User: The target is a prohead serine protease from Phyllobacteriaceae, possibly just one domain of it: MASKPETARPTKMSDGNRDLPIETRAAAITSVNAETRTIEVTWTTGAAGDRFDWMSGQRYVEELVVSDKAVRLGRLNSGAPVLDSHDRHSGIQGMLAVVERAWIEKGEGRATIRFPKEGVDEKSDAAFRKATDLGPDGRPFLRSLSVGYRRLKIEVDKSKDPQVWRVVDWEPFEISFVTVPFDVGAQVRSDKAETFRCEFRALPGQNEARRIRMRMRALETAR

The starting design is a 64-residue minibinder: DAIEELESAAPYLDPDEVFEAIQYLKMLFGSDLDEEERERRLDRFMDNLEEVLREKKRERRRRR

In silico complex, binder last:
Amino acid sequence: MASKPETARPTKMSDGNRDLPIETRAAAITSVNAETRTIEVTWTTGAAGDRFDWMSGQRYVEELVVSDKAVRLGRLNSGAPVLDSHDRHSGIQGMLAVVERAWIEKGEGRATIRFPKEGVDEKSDAAFRKATDLGPDGRPFLRSLSVGYRRLKIEVDKSKDPQVWRVVDWEPFEISFVTVPFDVGAQVRSDKAETFRCEFRALPGQNEARRIRMRMRALETAR
Amino acid sequence: DAIEELESAAPYLDPDEVFEAIQYLKMLFGSDLDEEERERRLDRFMDNLEEVLREKKRERRRRR
């Protein structure tokens, strides 16, 4: 006995899950304190970022919602590592500093990172000296930082071109000083990608607007 | 070879573009995809990489 097919309009909402890898964004040093061996950073301003989805071959704009509700700060505030170039494979040898505290302030993600006492770790000392060696313009020698995060929920606005991925639930978990990678093959083969289930859903109201347009078009062409 | 193509392209890409591409290649090589499907996605990756590089070239020309 064959079941009767559902022949009304498709009712499937485009609620989907995708396994997404970790993502990164540029961060900035905002102050240094040589006495406490700390650096303050802004790890996100929420500024929109142009992205490329390698799976679909489509560009999108990523918008990070920066609020206490959208950002899971627990990992940063539980001693998150400060790394060299997102290297999570070297264990404690890859840790240059620690996130001492992270918070949201006026729509921006802020953090204080703390380096070990001088003499404890040569690599950490080198990074700190480079990050606090200010040039004539007030900029440090080592100033390229990046935050690593996972995305847990995305609202997609397909009415825009390129479409907008509004990240409404996400978790930063490390901050890095970054350089350009020069051994891509070694990096690709070093470990499997860490991926995290991310919920995708249409931006509220988009399906209703499309239904209205389809209704109006049907009325215009009715005979 | 997708890895060789990305390595050649990396100096012309933003660091997070290189990072994203590396993560995607890791996903493909570590996936349960059959060989035929993986090869199709790697070919598409290389086509997309070419398009991304062409866009970077056009952007530099418009600024200068």

How does it sit?

Reply: Binder helix 2 supplies most of the contacts. Its Ala21 and Tyr24 join Phe45, Asn48 and Leu49 of helix 3 around target Trp54. Its Ile22, Leu25 and Lys26 join helix 1 against the target helix bearing Val184 and Val188. All structures here, and all verdicts on binding, are computed rather than measured.

User: Binder Leu49, in helix 3, rests on target Trp54. Is my colleague right that L49H binds more poorly than the starting design?

Reply: Yes, predicted binding is far weaker. His49 finds no lasting contact, the binder shifts, and its Ala21 also leaves Trp54. A polar imidazole probably cannot replace leucine against the indole ring.

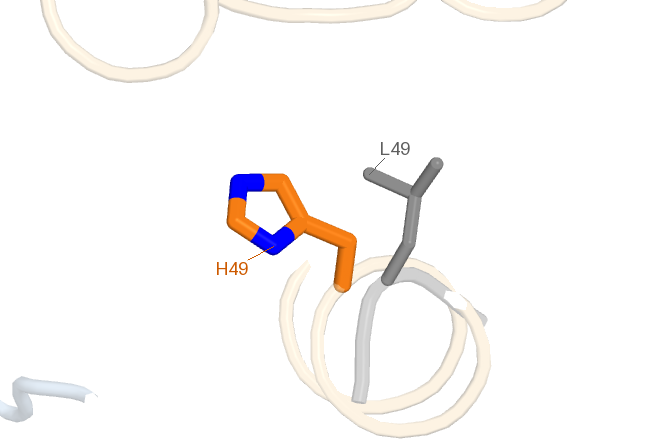
L49H with the old binder laid onto the new pose, old side chain gray and new orange; target residues would be blue, but none is close enough to draw. These views use one predicted model apiece and draw its polar contacts as dashes; the text counts only contacts that most of the models share.

User: Binder Ile3, in helix 1, touches target Val188, while Glu17, in helix 2, grazes target Trp54 and Arg59. Does I3D+E17Q reduce binding?

Reply: No, predicted binding holds, and the starting design remains the incumbent. Asp3 meets target Gly185 and forms a salt bridge with Arg189, while Gln17 has no steady partner. The bridge may offset the lost hydrophobic contact.

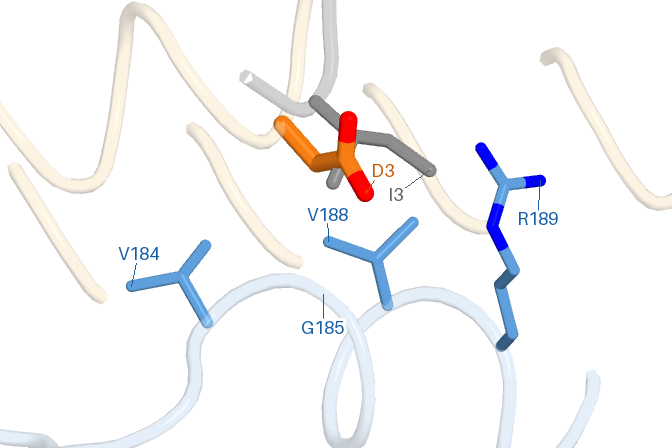
I3D near target Val184, Gly185, Val188 and Arg189.

User: Neither binder Gly30, in helix 2, nor Lys56, in helix 3, has a steady target contact. Does G30Y+K56A favour or disfavour binding?

Reply: It favours binding in the prediction and becomes the incumbent. Tyr30 hydrogen-bonds to the backbone of target Arg189 and lies against Asp191 and Lys192. Ala56 makes no contact, while binder Val52 gains one with target Trp54. The tyrosine could explain the gain, but this pair cannot separate the edits.

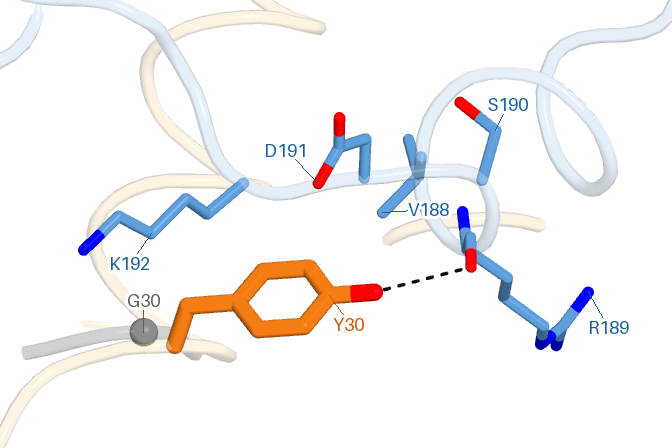
G30Y beside target Arg189, Asp191 and Lys192.

User: Binder Ile22 nestles against target Val184, Gln187 and Val188, and Leu49 against Trp54. Assess whether I22T+L49Y damages binding.

Reply: It does; predicted binding suffers badly. Thr22 only brushes its neighbours on the target, and Tyr49 loses Trp54. Threonine may be too polar and tyrosine too bulky, though either edit could account for the loss.

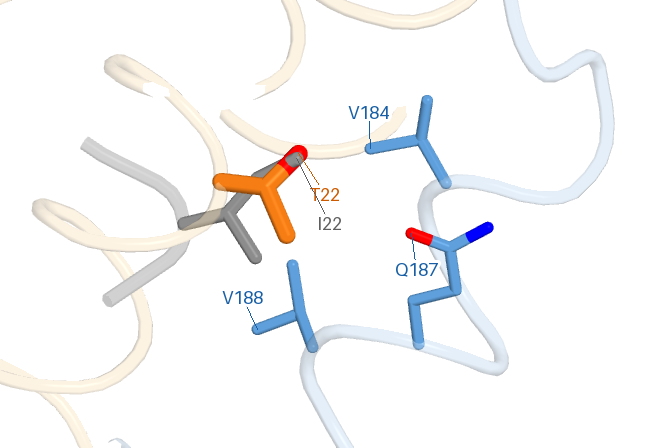
I22T facing target Val184, Gln187 and Val188.

User: Binder Ala21 touches target Trp54, and Tyr24 touches both Trp54 and Met55. True or false: with A21Q+Y24W, the binder no longer binds as well as the incumbent.

Reply: True, it is predicted to bind far less well. No reliable pose emerges, so there are no new contacts to interpret. Enlarging both side chains may overcrowd the space around Trp54.

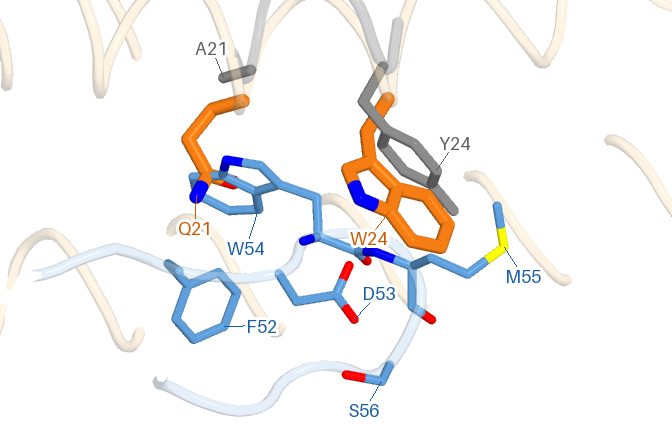
A21Q+Y24W laid onto the earlier design's pose, near target Phe52, Trp54 and Met55.

User: Back to binder Ile22, on target Val184, Gln187 and Val188. My colleague thinks I22V binds more poorly than the incumbent. Is that so?

Reply: No, modelled binding is comparable, and Ile22 stays. Valine keeps those contacts and adds target Phe182. A slightly smaller side chain seems acceptable when it remains branched and nonpolar.

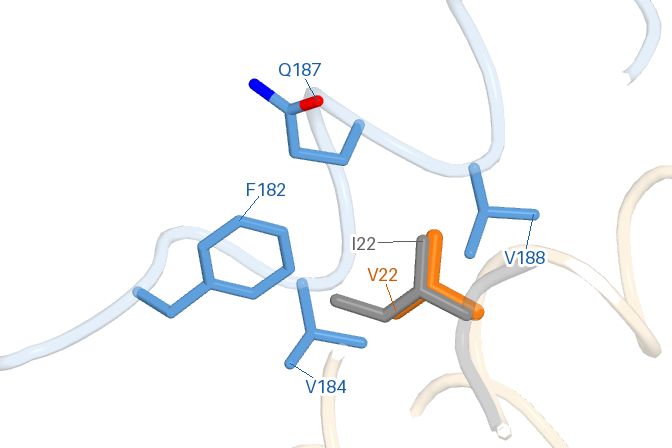
I22V among target Phe182, Val184, Gln187 and Val188.

User: Binder Glu51, in helix 3, has no stable partner on the target. Does E51Y reduce binding?

Reply: No, it increases predicted binding and joins the incumbent. Tyr51 packs against target Phe52, although binder Lys26 loses touch with target Lys192. Pairing aromatic rings plausibly extends the hydrophobic interface.

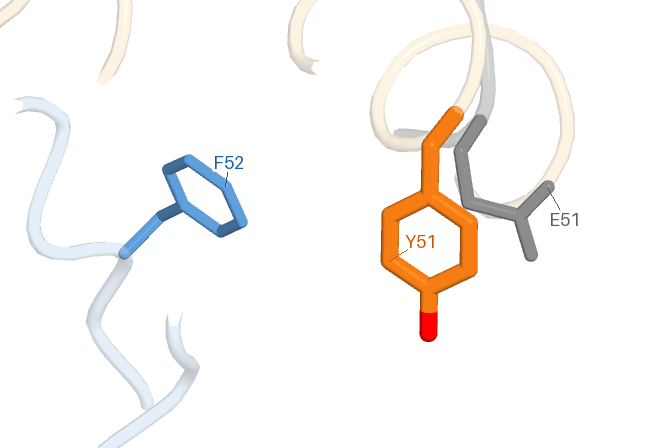
E51Y next to target Phe52.

User: Binder Glu20, in helix 2, touches target Trp54 and sits near the like-charged Glu23. Binder Asn48 touches target Phe52 and Trp54. Comment on whether E20S+N48D favours or disfavours binding.

Reply: The prediction favours it, and both edits are carried forward. Ser20 hydrogen-bonds to Trp54, and Asp48 keeps the asparagine's partners, though binder Asp16 loses its salt bridge to target Arg51. Trading repulsion for a hydrogen bond is a likely reason, but Asp48 may contribute too.

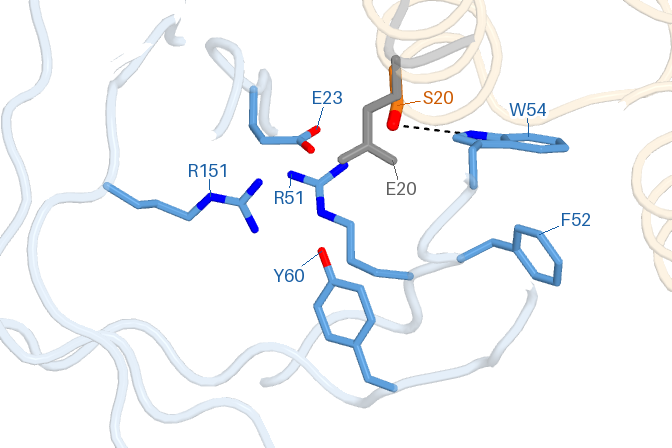
E20S near target Glu23, Arg51, Phe52 and Trp54.

User: Binder Leu6, in helix 1, leans on target Val184, and Tyr24 on Trp54 and Met55. Assess whether L6M+Y24F damages binding.

Reply: It doesn't; computed binding is stable, and the incumbent stands. Both replacements retain their partners. Methionine is similarly hydrophobic, and the tyrosine hydroxyl appears dispensable when the ring remains.

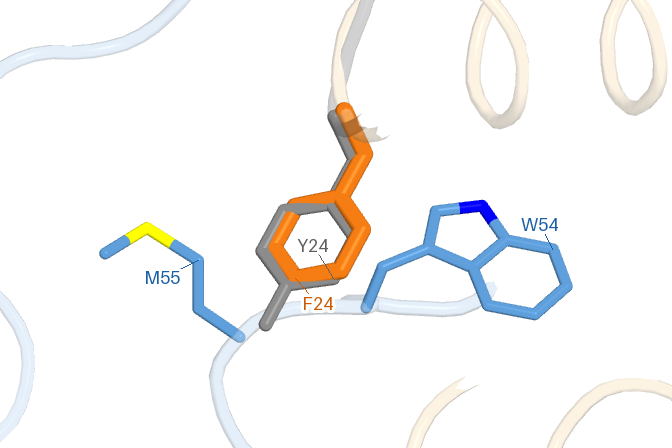
Y24F against target Trp54 and Met55.

User: Binder Asp34, in a loop, and Met46, in helix 3, make no lasting target contact. True or false: D34S+M46R binds less well than the incumbent.

Reply: False; it is expected to bind about as well, and is not adopted. Neither new residue engages the target, which probably explains why the changes in charge matter little.

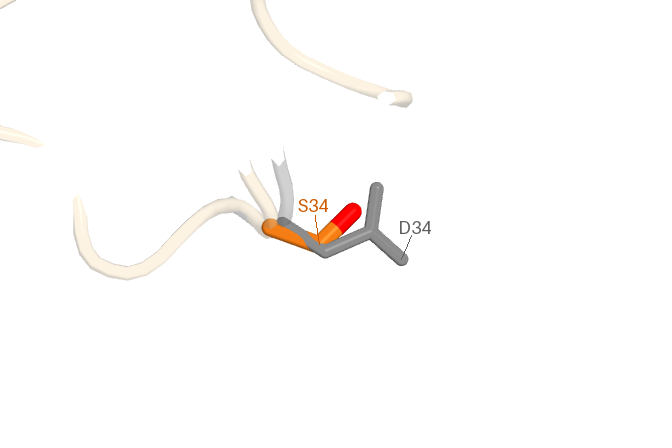
D34S, with no target residue close enough to draw.

User: Binder Tyr24 covers target Trp54 and Met55, while Arg38, in helix 3, has no steady contact. Is my colleague right that Y24Q+R38M binds more poorly than the incumbent?

Reply: Yes, by a wide predicted margin. Gln24 still touches Trp54 and hydrogen-bonds to its backbone, but loses Met55, and binder Ser20 loses its bond to Trp54. Met38 stays clear of the target. Losing the ring is the likelier cause, though it is not isolated here.

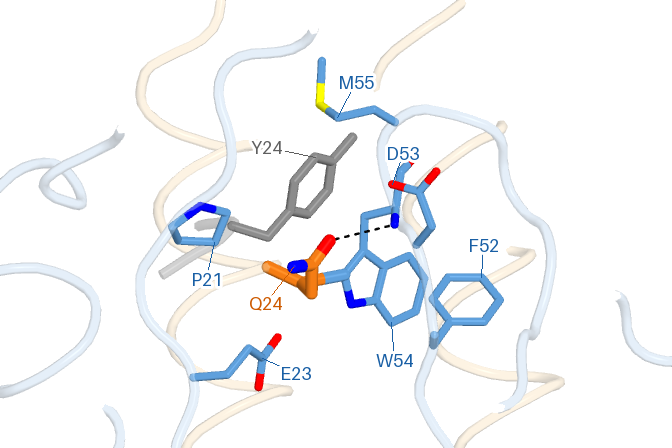
Y24Q near target Phe52, Asp53, Trp54 and Met55.

User: Binder Tyr30 bonds to the backbone of target Arg189 and touches Asp191 and Lys192. Does the reversal Y30G reduce binding?

Reply: No, modelled binding holds, though the incumbent keeps Tyr30. Gly30 merely grazes Lys192, while binder Asp48 gains a salt bridge to target Lys4. The tyrosine's contacts look dispensable in this background, so the earlier gain cannot safely be credited to them.

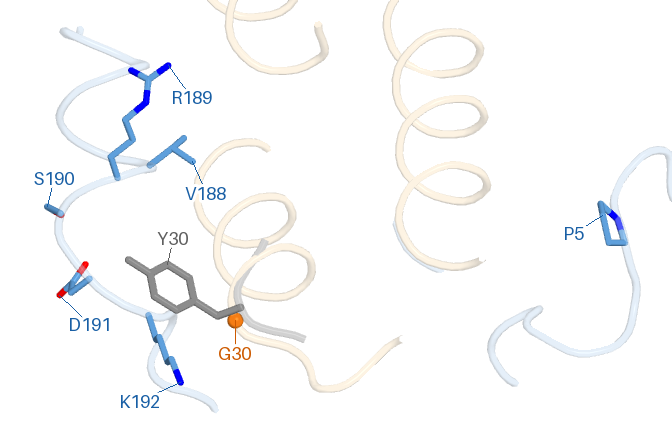
Y30G near target Arg189, Asp191 and Lys192.

User: In the incumbent, binder Ile3 touches target Val184 and Val188. Does I3L favour or disfavour binding?

Reply: Neither, by prediction, so Ile3 remains. Leu3 keeps only Val188. Since the variant carrying aspartate also held level, this position seems tolerant.

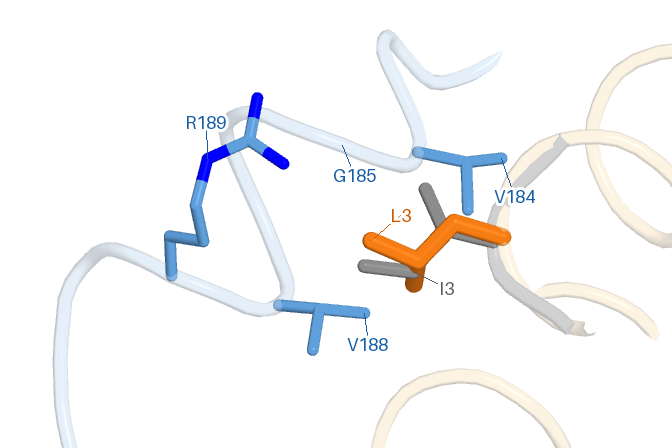
I3L near target Val184, Val188 and Arg189.

User: Binder Tyr24 lies across target Trp54 and Met55. Assess whether Y24L alone damages binding.

Reply: It does; predicted binding falls sharply. The pose shifts, Leu24 touches target Phe52 and Trp54 but misses Met55, and binder Ser20 and Asp48 both lose Trp54. Hydrophobicity alone seems insufficient: a flat ring of phenylalanine's or tyrosine's size probably fits best.

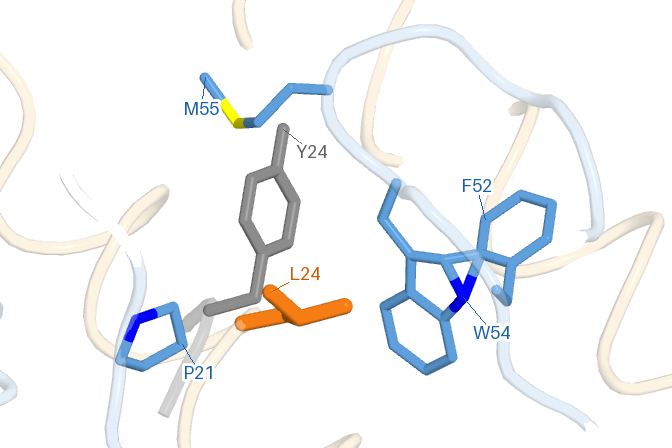
Y24L near target Phe52, Trp54 and Met55.

User: Binder Met27, in helix 2, contacts target Pro21 and Thr195. True or false: with M27Q, the binder falls behind the incumbent.

Reply: False; predicted binding is much the same, and Met27 is retained. Gln27 keeps Thr195 and gives up Pro21, suggesting that the proline contact contributes little.

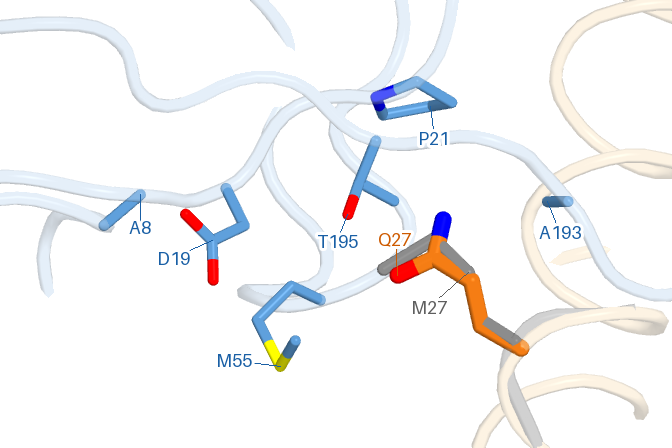
M27Q near target Pro21 and Thr195.

User: Which design comes out best overall?

Reply: The one carrying E20S+G30Y+N48D+E51Y+K56A, which has a confidently modelled interface and is predicted to bind far better than the start: DAIEELESAAPYLDPDEVFSAIQYLKMLFYSDLDEEERERRLDRFMDDLEYVLREAKRERRRRR

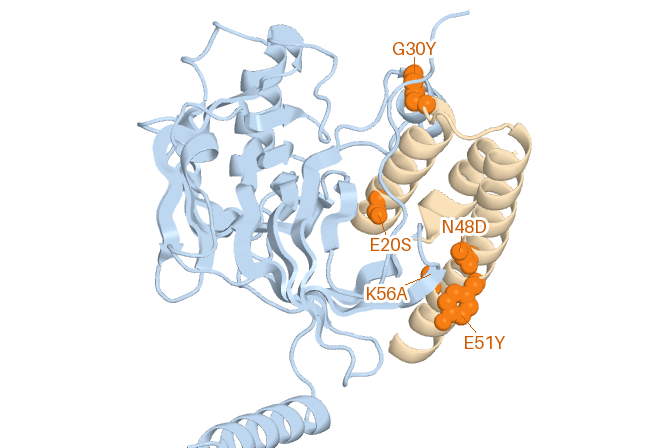
The final complex, with the target pale blue, the binder pale orange and side chains that differ from the start as orange spheres.

User: What does this target want from a binder?

Reply: Above all, the predictions favour close packing around target Trp54, Met55 and Phe52. That means tyrosine or phenylalanine at binder position 24, leucine at 49 and tyrosine at 51, probably with small Ala21 retained. Serine at 20, in place of an acid near target Glu23, is favoured together with Asp48.

Against target Val184 and Val188, they favour isoleucine or valine at binder position 22. Binder positions 3, 27 and 30 appear more forgiving.

They disfavour leucine at binder position 24 and histidine at 49. Gln24, Gln21 with Trp24, and Thr22 with Tyr49 also look worth avoiding, although each was seen only in a variant with paired edits.